Q: The target is the ubiquitin-like domain of rabbit ubiquitin-like FUBI-ribosomal protein eS30 fusion protein.

Target sequence: MQLFVRAQELHTLEVTGRETVAQIKAHVASLEGIAPEDQVVLLAGTPLEDEATLGQCGVEALSTLEVAGRMLGG

Starting antibody Fv, numbered sequentially along each chain: VH: QVQLVQSGAEVKKPGASVKVSCKASGYTFTDGPIHWVRQAPGQGLEWMGYIRPARGTTKYNEKFKGKATMTSDTSASTAYMELSSLRSDDTAVYYCARSGDDRSGWGYWGQGTTVTVSS VL: DIVMTQSPSTLSASVGDRVTITCKASQSISNLLAWYQQKPGKAPKLLISDADTLQSGVPSRFSGSGSGTEFTLTISSLQPDDFATYFCQQLNSLPLTFGQGTKLEIK

A: Every structure and binding outcome here comes from computation rather than measurement.

Q: Heavy-chain Y50 rests against target T46. After Y50N, how well does this antibody bind?

A: Far less well, according to the prediction. The candidate has no reliably modelled pose, so its contacts are unknown. A small, polar asparagine presumably cannot replace the broad ring that covers T46.

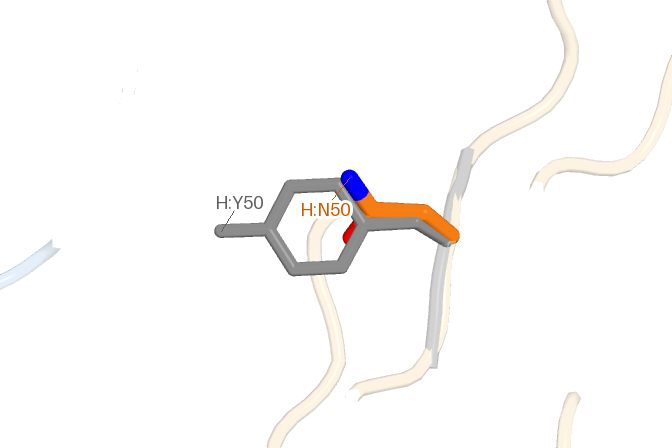
Heavy-chain Y50N, with the old binder laid onto the new pose, the old side chain gray and the new one orange; target residues, blue in close-ups, are too distant to draw here. Dashes in these pictures mark polar contacts in a single prediction; only those that persist from model to model count as bonds in the text.

Q: Heavy-chain R55 hydrogen-bonds to the backbone of target G55 and V59. Is binding better after R55N, or not?

A: Not better; it is predicted to be about unchanged, so arginine stays. Asparagine bonds to the backbone of target Q56 instead, while heavy-chain R52 leaves target L43 and heavy-chain H35 stops packing against target T46. These contacts seem able to rearrange at little cost.

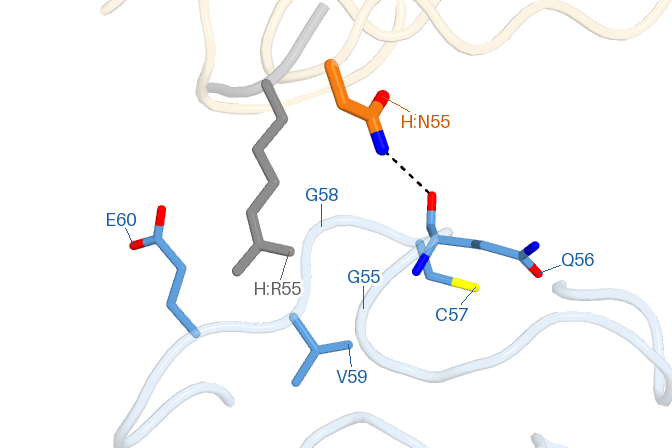
Heavy-chain R55N beside the target stretch from G55 to E60.

Q: Light-chain S30 hydrogen-bonds to the backbone of target G69. Would S30D bind better or worse than the running best?

A: Probably worse, though the prediction leaves some doubt, and it is not kept. Aspartate forms a salt bridge with target R70, and light-chain N31 gains contact with target G74. The salt bridge may not repay the cost of drawing a charged group partly out of water.

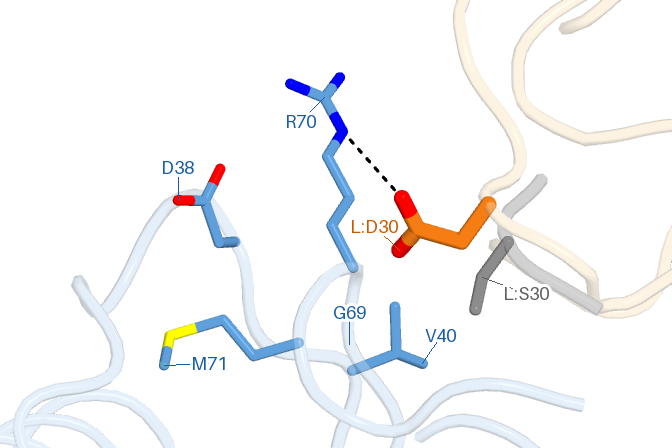
Light-chain S30D with target D38, V40, G69, R70 and M71.

Q: Does light-chain S30F, replacing that same serine and its bond to target G69, weaken or strengthen the grip?

A: It greatly strengthens the predicted grip, and this candidate becomes the running best. Phenylalanine lies against target D38, V40, G69 and R70. This patch probably suits a nonpolar partner because, despite its charges, it offers a valine, an exposed glycine and the carbon portions of the charged side chains.

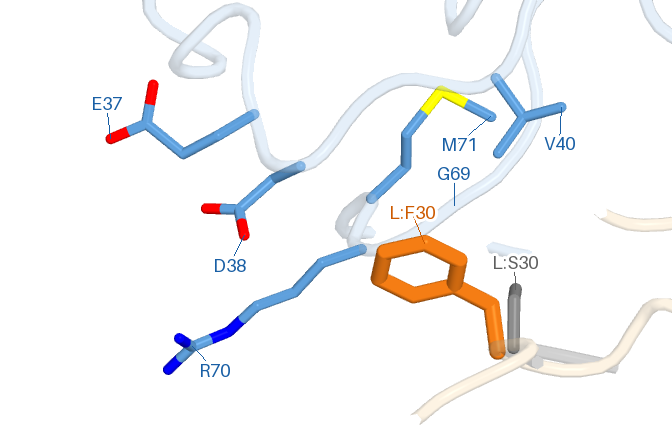
Light-chain S30F with target E37, D38, V40, G69, R70 and M71.

Q: In that design, heavy-chain R103 only grazes target G45. How well does the antibody bind after R103H?

A: Slightly better in the model, so R103H is carried forward. Histidine also only grazes G45, but heavy-chain S99 gains a hydrogen bond to the backbone of target A44. The benefit may be indirect, through how the CDR-H3 loop settles.

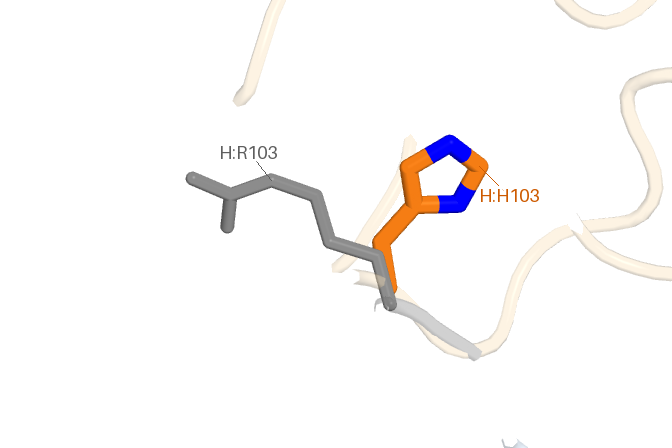
Heavy-chain R103H, with no target residue close enough to draw.

Q: Light-chain L91 makes faint contact with target L42, G45 and P47. Does L91D improve binding, or not?

A: No, predicted binding is far worse, and leucine stays. No trustworthy pose emerges. A plausible reading is that a charge is poorly tolerated beside this largely nonpolar surface, even where direct contact is slight.

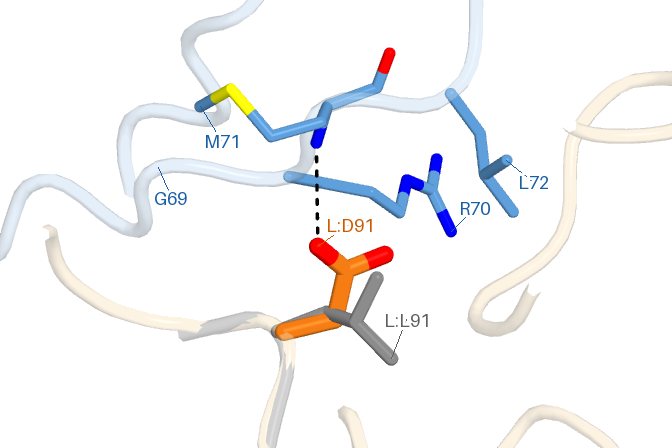
Light-chain L91D, with the old binder laid onto the new pose and target G69, R70, M71 and L72 drawn.

Q: Light-chain L32 sits against target V40 and A68. Would L32W bind better or worse than the running best?

A: Much worse, by prediction, so it is dropped. The antibody cannot be placed on the target with confidence. Tryptophan is hydrophobic too, but its rigid double ring may be too bulky for the space leucine fills.

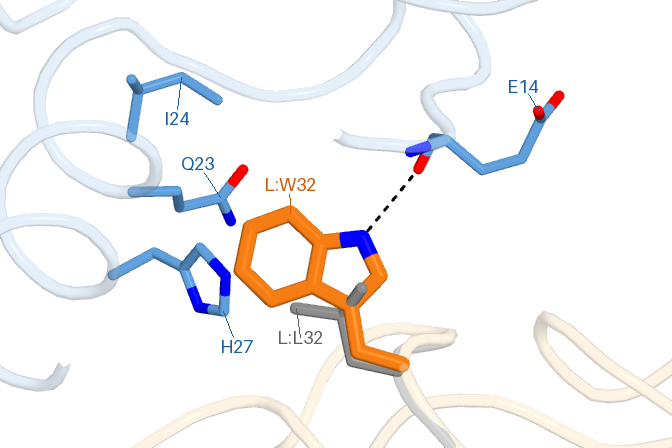
Light-chain L32W, with the old binder laid onto the new pose and target E14, Q23, I24 and H27 drawn.

Q: Light-chain F30 covers target D38, V40, G69 and R70. Does F30I loosen or tighten the hold?

A: Neither; the computed hold is essentially unchanged, and phenylalanine stays. Isoleucine packs only against G69, while light-chain L32 picks up target L42. This suggests that nonpolar character matters more here than an aromatic ring.

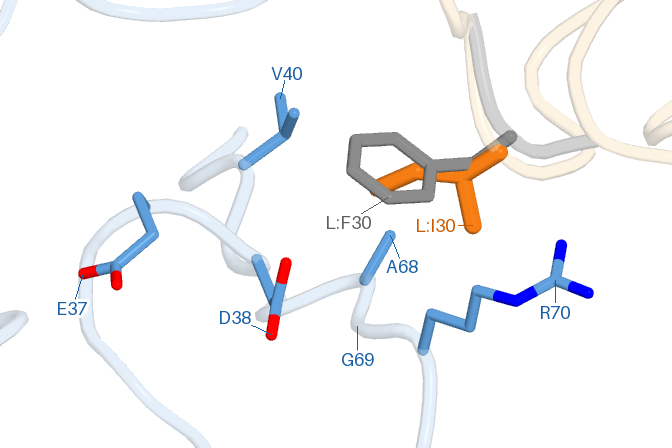
Light-chain F30I with target E37, D38, V40, A68, G69 and R70.

Q: And after light-chain F30D, which takes the ring off that same patch, how well does it bind?

A: It is expected to bind far less well, and is set aside. Aspartate again pairs with target R70. Heavy-chain A54 and R55 gain contacts around target G58 to E60, while heavy-chain S99 loses its bond to target A44. A salt bridge appears to be a poor exchange for nonpolar packing here.

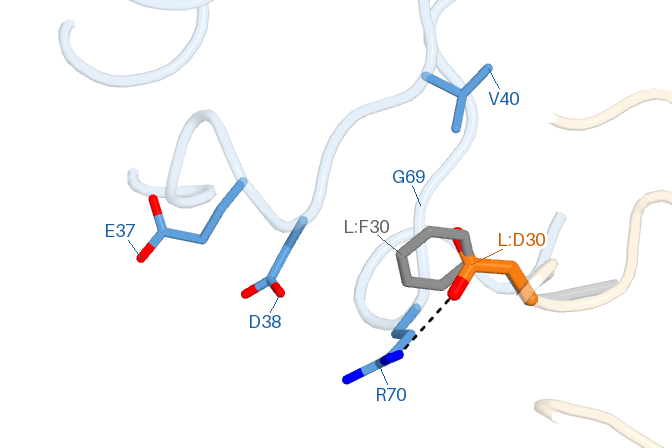
Light-chain F30D with target E37, D38, V40, G69 and R70.

Q: Heavy-chain R52 leans on target L43 and hydrogen-bonds to its backbone. Is binding better after R52F?

A: No, it is modelled as about the same, and the running best stands. Phenylalanine keeps the packing without the bond. Heavy-chain R55 and T57 gain backbone bonds to target V59 and Q56, respectively, while light-chain L94 loses target P47. The gains and losses may roughly cancel.

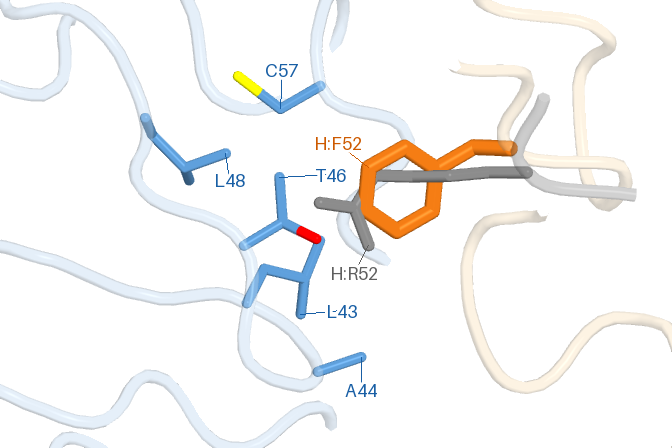
Heavy-chain R52F with target L43, A44, T46, L48 and C57.

Q: Heavy-chain T57 brushes target Q56, C57 and G58. Would T57N do better or worse than the running best?

A: Neither; predicted binding is similar, so threonine remains. Asparagine hydrogen-bonds to the backbone of C57, and heavy-chain R55 gains contacts with target G55, G58 and V59, while light-chain L94 loses target P47. Extra hydrogen bonds here seem to add little, perhaps because they only replace bonds to water.

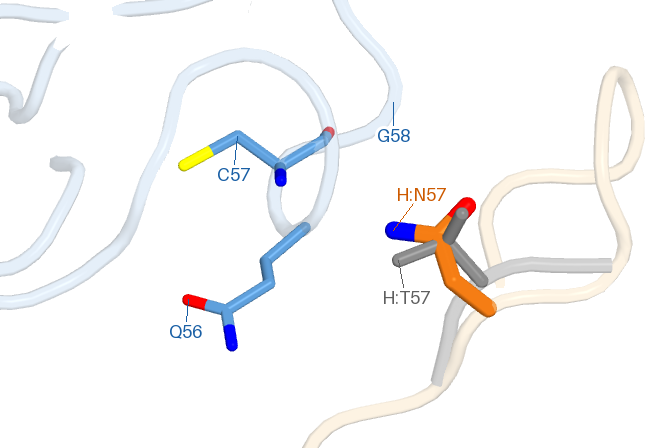
Heavy-chain T57N with target Q56, C57 and G58.

Q: Light-chain L32 still meets target V40 and A68. Does L32M weaken or strengthen the grip?

A: It weakens the modelled grip and is not kept. Methionine retains A68 but trades V40 for target L42. Heavy-chain T57 gains target G58, and heavy-chain S99 loses its bond to target A44. Taken with the tryptophan result, this suggests that leucine's compact, branched shape matters as well as its hydrophobicity.

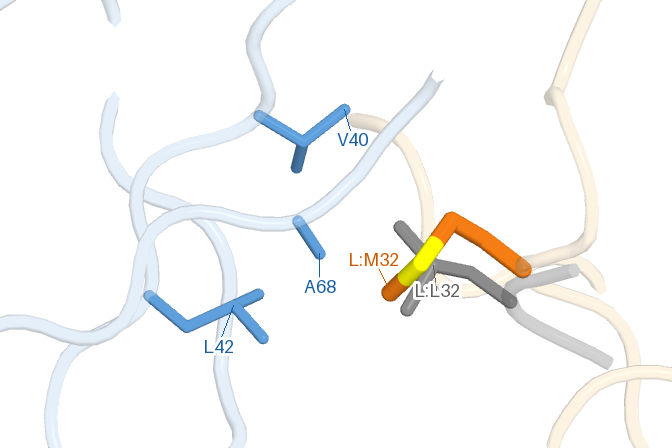
Light-chain L32M with target V40, L42 and A68.

Q: Light-chain F30H changes the ring lying on target D38, V40, G69 and R70. How well does that candidate bind?

A: Less well, the prediction says, so phenylalanine stays. Histidine packs against G69 alone, while heavy-chain A54 and R55 gain target E60 and G55, respectively. Isoleucine has that same lone contact without a penalty, so histidine's greater polarity is the likelier cause.

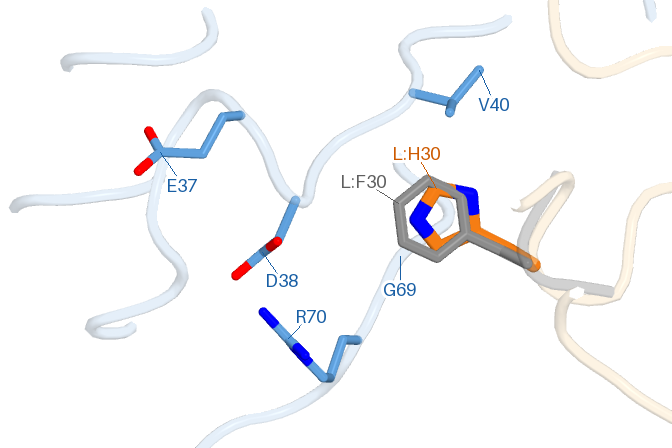
Light-chain F30H with target E37, D38, V40, G69 and R70.

Q: Heavy-chain G32 scarcely reaches target A44. Is binding better after G32F, or not?

A: Yes, it is predicted to be better, and G32F joins the running best. The ring packs against A44, heavy-chain A54 gains target E60, and light-chain L94 loses target P47. Phenylalanine probably covers a small nonpolar surface that glycine, lacking a side chain, leaves open.

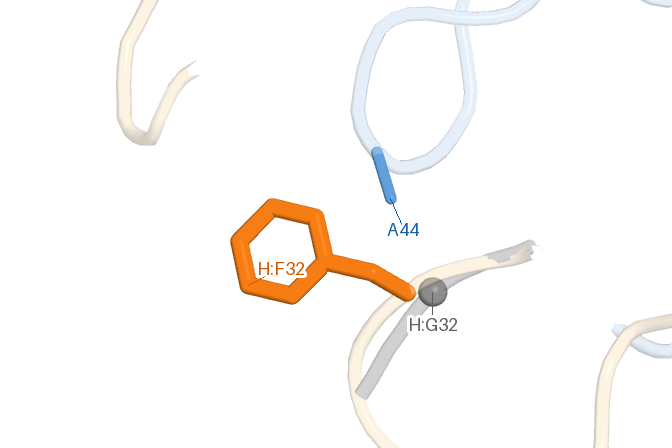
Heavy-chain G32F with target A44.

Q: Light-chain L91 lies just within reach of target L42, G45 and P47. Would L91W bind better or worse than the running best?

A: Worse, as computed, so leucine is retained. Tryptophan presses against G45, and light-chain L94 shifts from target E49 to P47. Heavy-chain F32 and A54 lose their packing against target A44 and E60. The added bulk may nudge the target away from those heavy-chain contacts.

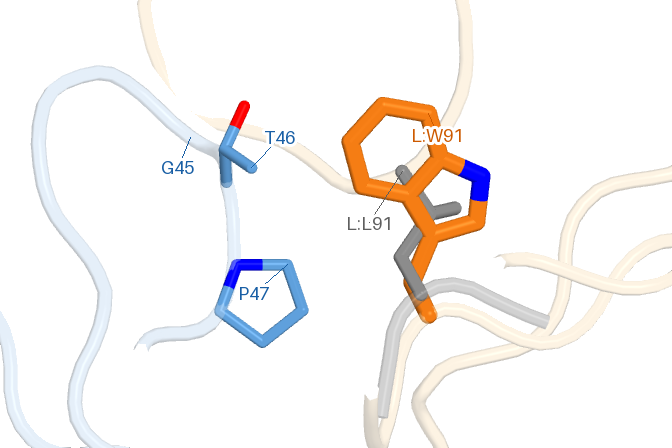
Light-chain L91W with target G45, T46 and P47.

Q: Light-chain S93 skims target P47. Does S93A weaken or strengthen the hold?

A: Neither; the expected hold is about the same, and serine stays. Alanine also just skims P47. Heavy-chain S104 gains target G45, while heavy-chain R52 loses a backbone bond to target C57 and heavy-chain A54 loses target E60. The serine hydroxyl appears to contribute little.

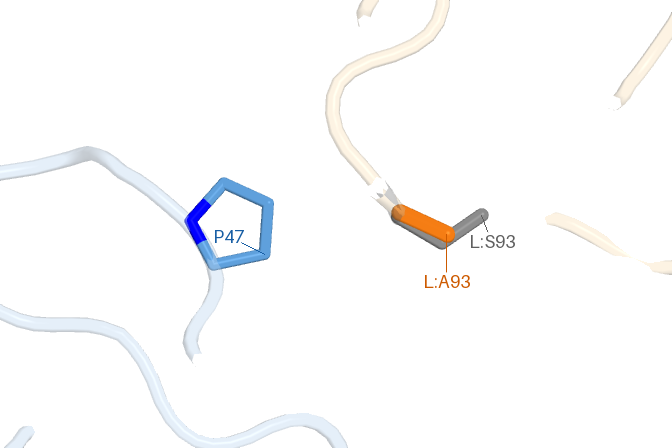
Light-chain S93A with target P47.

Q: Which design ranks best overall?

A: The one carrying light-chain S30F and heavy-chain G32F+R103H. It is predicted to bind far better than the start, and its interface is modelled with confidence.

Its sequence is: VH: QVQLVQSGAEVKKPGASVKVSCKASGYTFTDFPIHWVRQAPGQGLEWMGYIRPARGTTKYNEKFKGKATMTSDTSASTAYMELSSLRSDDTAVYYCARSGDDHSGWGYWGQGTTVTVSS VL: DIVMTQSPSTLSASVGDRVTITCKASQSIFNLLAWYQQKPGKAPKLLISDADTLQSGVPSRFSGSGSGTEFTLTISSLQPDDFATYFCQQLNSLPLTFGQGTKLEIK

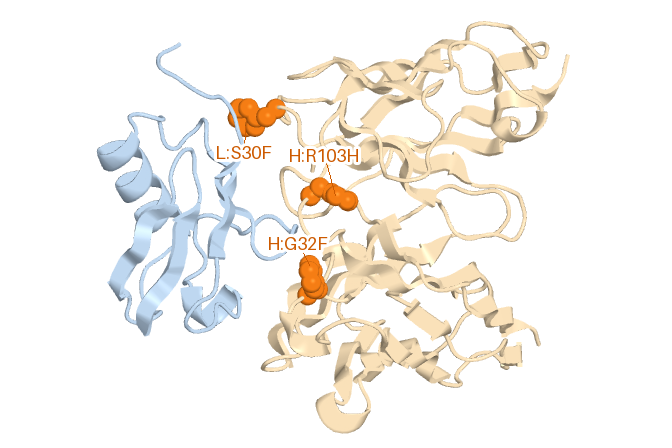
The whole final complex, with the target pale blue, the binder pale orange and the side chains that differ from the start as orange spheres.

Q: What does this target want from a binder?

A: The predictions favor well-fitted nonpolar side chains. On the light chain, that means phenylalanine or isoleucine at 30, by target G69, and leucine at 32, against target V40 and A68. Light-chain 91 also favors leucine over aspartate or tryptophan, despite its faint contacts. On the heavy chain, they favor tyrosine at 50 against target T46, phenylalanine at 32 against target A44 and, slightly, histidine at 103.

In the final model, heavy-chain H35 also bonds to target T46, heavy-chain K59 pairs with target E49, and light-chain L94 and L96 meet target E49 and P47, though no candidate tests these positions. Heavy-chain 52, 55 and 57 and light-chain 93 each tolerate the substitution tried.

The predictions argue against aspartate or histidine at light-chain 30, tryptophan or methionine at light-chain 32, and shrinking heavy-chain Y50 to asparagine. On this surface they reward matching shape and nonpolar cover more than an added salt bridge or hydrogen bond.